Designing a nanobody against ecotin

The surface this nanobody covers on Pseudomonas aeruginosa ecotin is made of loops, where exposed methionines lie among small polar residues, an arginine and a glutamate. Every structure and outcome here is computed by a model, and none is measured.

Target sequence: AKLDEKVPYPKADAGFTRQVIHLPKQDTEDAFKVEIIAGKTLEADCNQQRLGGELEEHTLEGWGYSYYRLDKVSGPMSTMMACPGQKKEQRFIPVVGEGFLLRYNSKLPIVVYAPKDVEVRYRIWSASEKVEKAVSE

Starting binder sequence: EVQLVESGGGLVQAGGSLRLSCAASGSISHFKFVGWYRQAPGKQRVVVASINKHGPAMYSNSVKGRFTISRDNAKNTVYLQMNSLKPEDTAVYYCWLKQSRKSSYWGQGTQVTVSS

In silico complex, binder last:
Amino acid sequence: AKLDEKVPYPKADAGFTRQVIHLPKQDTEDAFKVEIIAGKTLEADCNQQRLGGELEEHTLEGWGYSYYRLDKVSGPMSTMMACPGQKKEQRFIPVVGEGFLLRYNSKLPIVVYAPKDVEVRYRIWSASEKVEKAVSE
Amino acid sequence: EVQLVESGGGLVQAGGSLRLSCAASGSISHFKFVGWYRQAPGKQRVVVASINKHGPAMYSNSVKGRFTISRDNAKNTVYLQMNSLKPEDTAVYYCWLKQSRKSSYWGQGTQVTVSS
Repeated sequence: AKLDEKVPYPKADAGFTRQVIHLPKQDTEDAFKVEIIAGKTLEADCNQQRLGGELEEHTLEGWGYSYYRLDKVSGPMSTMMACPGQKKEQRFIPVVGEGFLLRYNSKLPIVVYAPKDVEVRYRIWSASEKVEKAVSE
Repeated sequence: EVQLVESGGGLVQAGGSLRLSCAASGSISHFKFVGWYRQAPGKQRVVVASINKHGPAMYSNSVKGRFTISRDNAKNTVYLQMNSLKPEDTAVYYCWLKQSRKSSYWGQGTQVTVSS
């Protein structure tokens, strides 16, 4: 996928990459969300692990288009369980924080700047068709 | 608004121990995370340890097995027990609280210096 060269998205700073998501068009885009899944593949045992960070929205001055930055990634952090006999294996360890659930708009790319050792993935969420009533209690 | 005051820092020889305290001006039981960060000279502030509201304590790899975080909700205090200290642990240590939908709260920091 190619980013429109006429739009002056900044070049990635040293140590960062610019990653781009192009969403397919949907009939009713308000029924969808996009989850940005940033993380690193790290060697892990049975302990829970996470990275930390915030996906910050920025506006491209003069154009009004959004882009996103994950400037700081903390961790990894892990629990402290004994893992007897368990072999370590490679596992994708996600960045946990706020700003990762975005509105669905296929008319614009999602442009994400992240450290070069951070992988950016995404998942599309869709609302169920059925709307349920709450119960008075 | 919550104010945080760290104490317990100081100078200690390698292999020694320190216990940091963070006193909060209000209730800490509602915070999503409570924890400690540290910043060594010329480096970025990095996470050391945290406790989720309902989850287990979590630690960075550099301190796992040596440091223990705890919280006392009745006293509105967060602790960091630091054992087997190394010169690499030299930093300003910051207490940190995170509430959902809000910015983090930070203390002023307490210096920990570990001599070889």

Residues are numbered sequentially along each chain, not by an antibody scheme. At the start, the binder's CDR2 lies along the target's M77 to M80, its F33 and S50 meet the target's R50, and its K98 forms a salt bridge with the target's E98. All mutations are in the binder, each variant building on the best design so far.

1. True or false: F33L/Y59R weakens predicted binding? True, and greatly. The binder's F33 rests against the target's R50, while Y59 lies on the target's M80 and shares a backbone hydrogen bond with its S78. Removing both rings may cost too much packing, but the variant has no reliable pose to inspect.

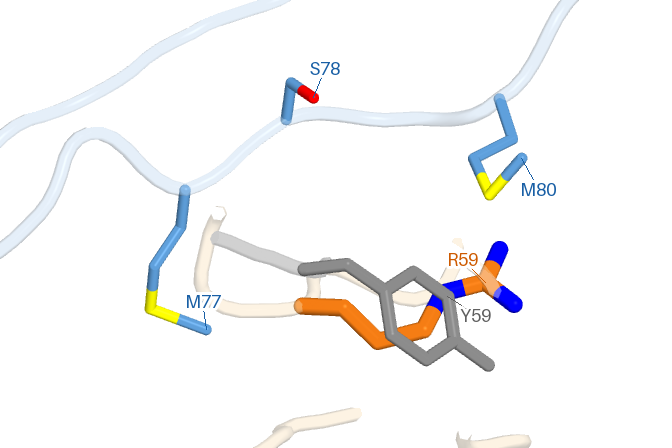
Y59R near the target's M77, S78 and M80, with the old side chain gray, the new one orange and target residues blue. Here and below, any dashes link polar atoms that lie close in one sampled model; the text follows the consensus of the predictions, so the two can differ.

2. What does P56V/Y59M do to predicted affinity? It lowers it. The binder gives up a proline against the target's T79 and the ring against M80. Both replacements are hydrophobic, yet the model cannot place the variant with confidence.

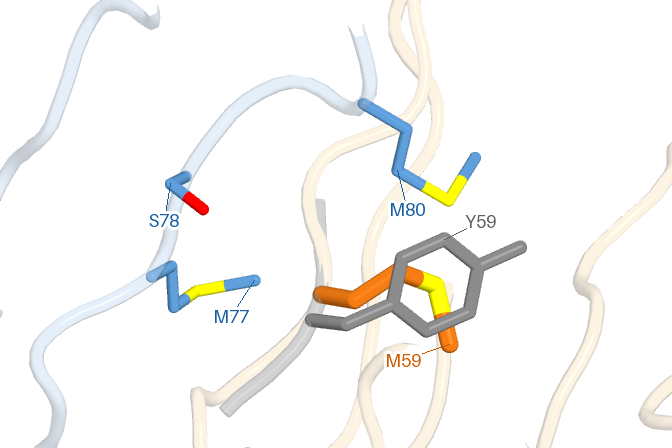
Y59M beside the target's M77, S78 and M80.

3. In the model, does A57Q/Y59H tighten or loosen the complex? It loosens it, leaving the pose uncertain. The binder's A57 only grazes the target's S78 and T79. Histidine keeps a ring at 59, but a smaller, more polar one that may suit the target's M80 less well.

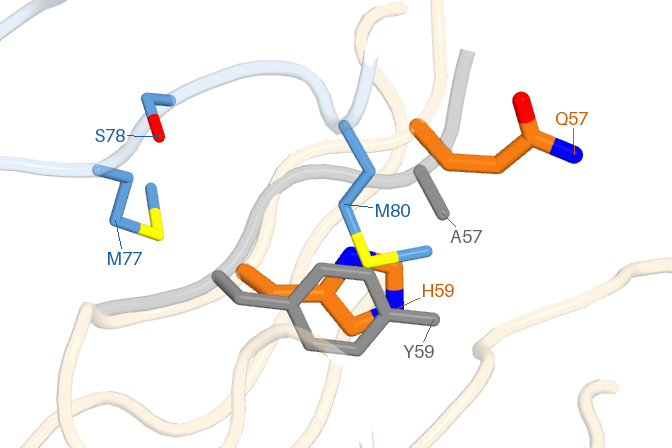
Y59H and A57Q near the target's M77, S78 and M80.

4. True or false: A57T/Y59M boosts predicted affinity? False; it falls, again without a dependable pose. Methionine at binder position 59 has now fared worse with two different partners, which casts suspicion on losing the tyrosine.

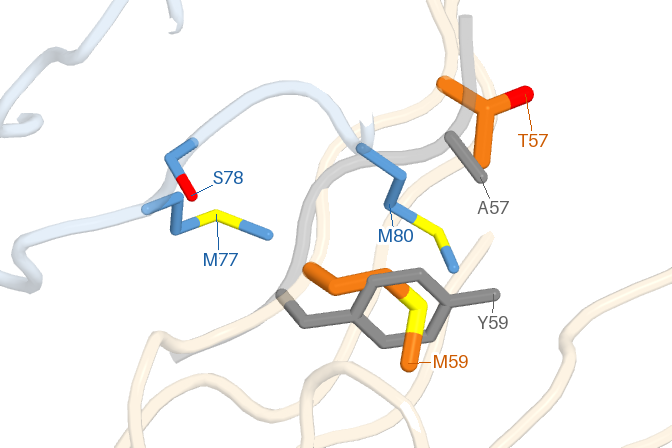
Y59M and A57T near the target's M77, S78 and M80.

5. Is P56H/Y59F expected to bind more weakly? Yes. Phenylalanine lacks only tyrosine's hydroxyl, but histidine also replaces the proline beside the target's T79. With no trustworthy pose, either could be responsible.

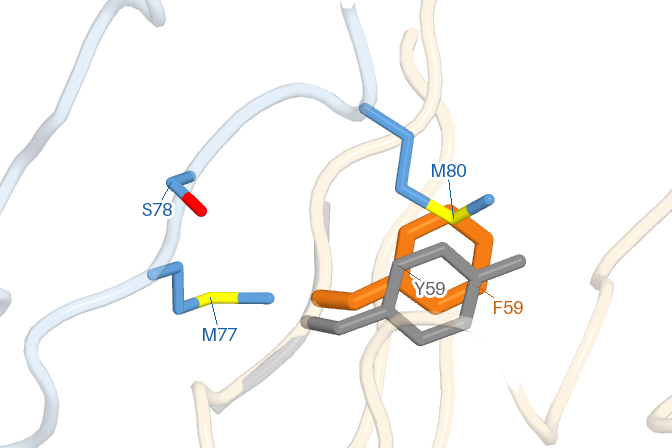
Y59F beside the target's M77, S78 and M80.

6. What happens to predicted affinity with F33A/N52D/P56K/S100R? It stays about level, and the starting design remains the best so far. The binder's K56 keeps contact with the target's T79 and adds a hydrogen bond to Q48. Binder positions 33 and 52 lose touch with the target's R50, Y59 leaves M80, and R100 only skims E98, as serine did. Gains and losses may cancel.

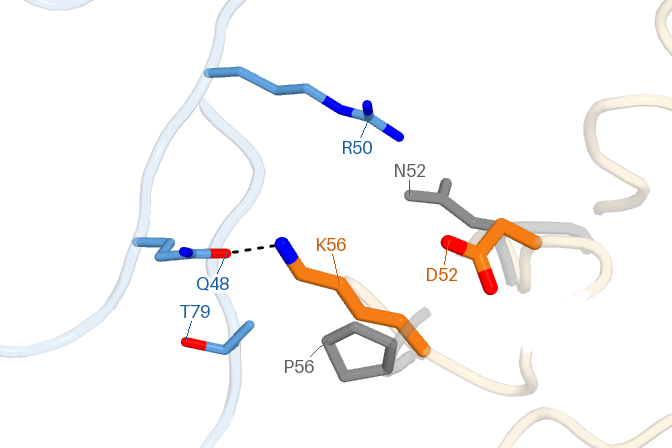
P56K and N52D with the target's Q48, R50 and T79.

7. Does P56I/A57L tighten or loosen the modelled complex? It tightens it, and both mutations are carried forward. The binder's I56 only brushes the target's Q48 and T79, where proline sat firmly on T79. L57 stays as peripheral as alanine, and the binder's M58 loses the target's Q49. These contacts do not explain the gain.

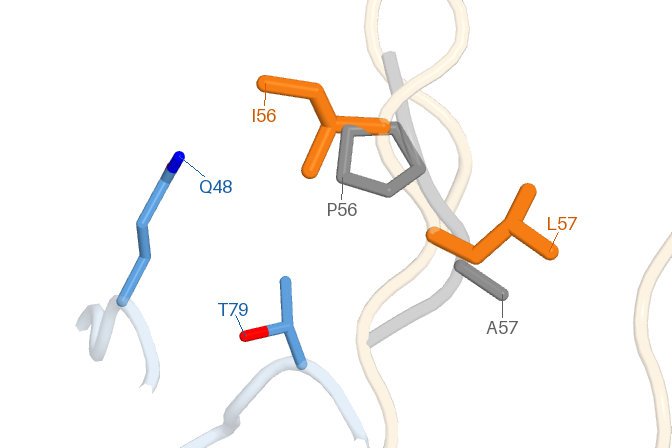
P56I and A57L near the target's Q48 and T79.

8. True or false: Y59F/K102R raises predicted affinity? False; it drops. The binder's F59 keeps the backbone bond to the target's S78 and the contact with M80, and R102 grazes E98 as lysine did. The binder's K64 settles against S78, but its R101 loses a backbone hydrogen bond to E98, a possible cost.

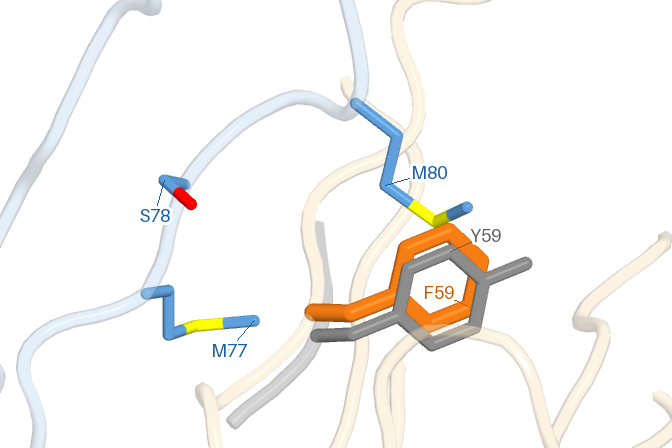
Y59F with the target's M77, S78 and M80.

9. Does F33W/L57N make a weaker binder in the prediction? It does. In the best design so far, F33 touches both R50 and V96 of the target, whereas the larger tryptophan keeps only R50. N57 remains at the fringe of the target's S78 and T79. Either lost V96 packing or the lost leucine could matter.

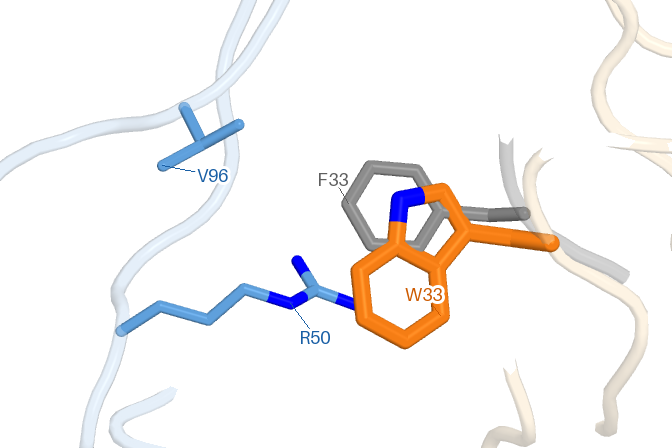
F33W with the target's R50 and V96.

10. What does L57I/Y59A do to computed affinity? It lowers it sharply, and no convincing pose emerges. The mutation at 57 is conservative, but alanine at 59 removes the whole ring that covers the target's M80, making it the likelier cause.

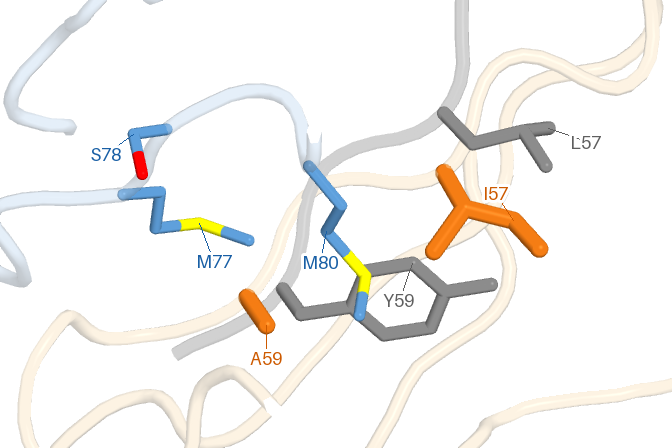
Y59A and L57I near the target's M77, S78 and M80.

11. In the model, is the complex tighter or looser with M58Y/S100R? Much looser, with no settled pose. The binder's M58 nestles among the target's Q48, R50, M77, S78 and T79, while S100 hardly reaches E98. A rigid, bulky tyrosine probably cannot fit where flexible methionine does.

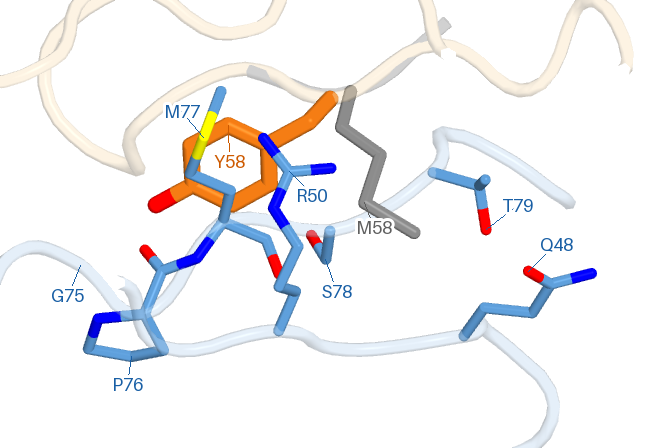
M58Y laid onto the earlier design's pose, among the target's Q48, R50 and G75 to T79.

12. True or false: K32F/I56Q/M58D/S100N improves predicted affinity? False; it falls steeply, and the pose is unreliable. Binder positions 32, 56 and 100 make only glancing contacts beforehand, so suspicion falls on 58. Aspartate might seem to suit the target's R50, but it is short and costly to bury.

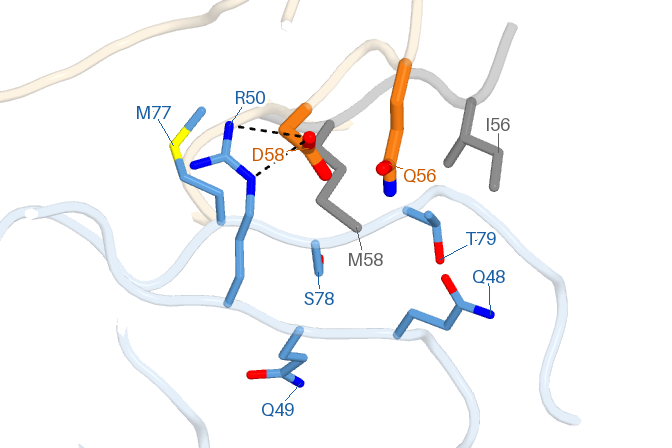
M58D and I56Q near the target's Q48 to R50 and M77 to T79.

13. Does Q99K/S100H weaken predicted binding? No, it barely shifts, and the variant is set aside. Both binder positions skim the target's E98 before and after. Adding a positive charge near a glutamate does not guarantee a salt bridge.

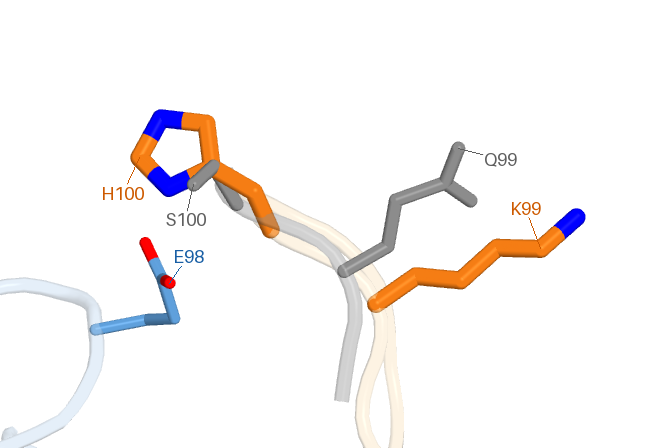
S100H and Q99K near the target's E98.

14. How does F33V/Y59F affect predicted affinity? It lowers it. F59 preserves the tyrosine's contacts, but the short V33 no longer holds the target's R50 or V96. The binder's S50 also loses its hydrogen bond to R50, and M58 leaves Q48. New contacts from the binder's K64 to T79 and R101 to E98 apparently fail to compensate.

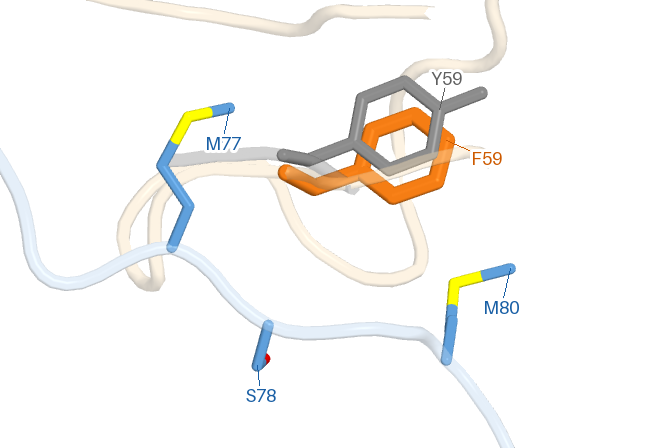
Y59F next to the target's M77, S78 and M80.

15. Does I56L/K98L tighten or loosen the computed complex? It tightens it greatly, and this becomes the best design so far. The binder's L56 sits firmly against the target's Q48 and T79, which isoleucine only brushed. L98 lies on the target's V96 and G97, whereas lysine leaned on E98. The binder's V46 and V47 gain contacts with the target's S74, including a backbone hydrogen bond from V47, and its S50 meets M77. Closer nonpolar packing seems to outweigh what is lost: the hold of F33 and S50 on the target's R50, and R101's backbone bond to E98. The leucines' separate shares are unknown.

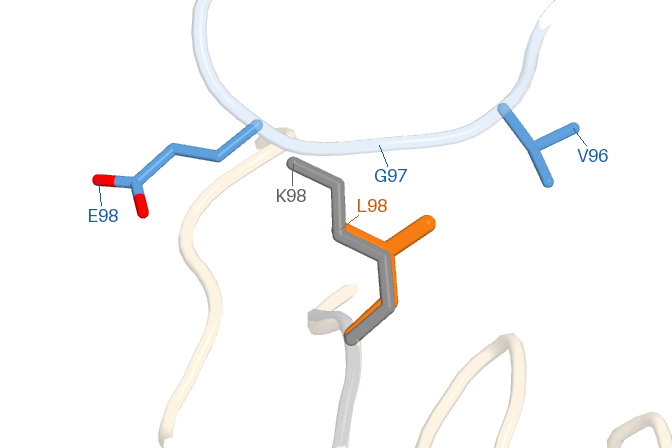
K98L with the target's V96, G97 and E98, the old binder laid onto the new pose.

16. True or false: F33Y/H54G/K102G/S103R boosts predicted affinity? True, and all four mutations are kept. The binder's Y33 retains the contact with the target's V96 and adds a hydrogen bond to R50, while M58 regains Q49. Position 54 stays clear of the target, G102 trades contact with the target's L101 for a light touch on G97 to G99, and R103 grazes E98 as serine did. The binder's S104 loses a hydrogen bond to E98. The new hydroxyl at 33 is a plausible contributor, though it is not tested alone.

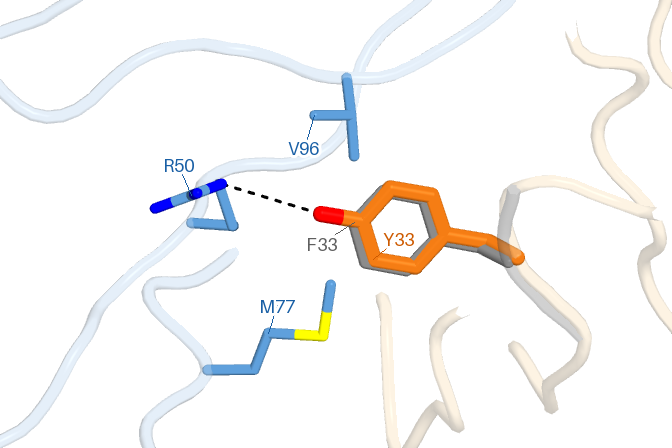
F33Y with the target's R50, M77 and V96.

17. Is Y59F/G102A predicted to be a weaker binder? Yes. F59 again keeps its contacts with the target's S78 and M80. A102 loses glycine's faint touch on G97, while the binder's R101 gains the target's W125 and R103 gains E98. The contacts offer no clear explanation, though every variant with Y59F has fared worse.

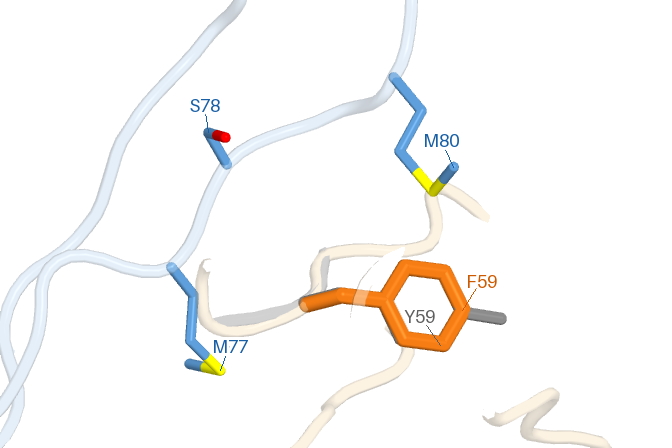
Y59F alongside the target's M77, S78 and M80.

The best design overall is variant 16, which carries F33Y/H54G/P56L/A57L/K98L/K102G/S103R. It has a confidently modelled interface and is predicted to bind far better than the starting design.

Final binder sequence: EVQLVESGGGLVQAGGSLRLSCAASGSISHFKYVGWYRQAPGKQRVVVASINKGGLLMYSNSVKGRFTISRDNAKNTVYLQMNSLKPEDTAVYYCWLLQSRGRSYWGQGTQVTVSS

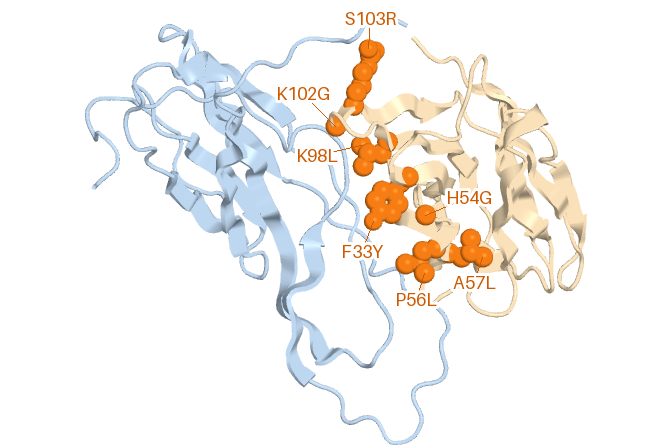
The whole final complex, with the target pale blue, the binder pale orange and side chains that differ from the start as orange spheres.

What does this target want from a binder? The predictions favor a flexible methionine at binder position 58, between the target's Q48 to R50 and M77 to T79, and tyrosine at 59, covering M80 and pairing its backbone with S78. They favor leucine at 56 against Q48 and T79, leucine at 98 against V96 and G97, and tyrosine at 33 to reach both V96 and R50. The binder's framework contributes too, with Q44 at the target's K72, V46 and V47 at S74, and K64 at S78 and M80, while S104 in CDR3 hydrogen-bonds to E54 and E98.

The predictions argue against tyrosine or aspartate at 58 and against every replacement tried at 59, and show no clear reward for merely adding positive charge near the target's E98. Since mutations always come in groups, these preferences for individual positions remain inferences.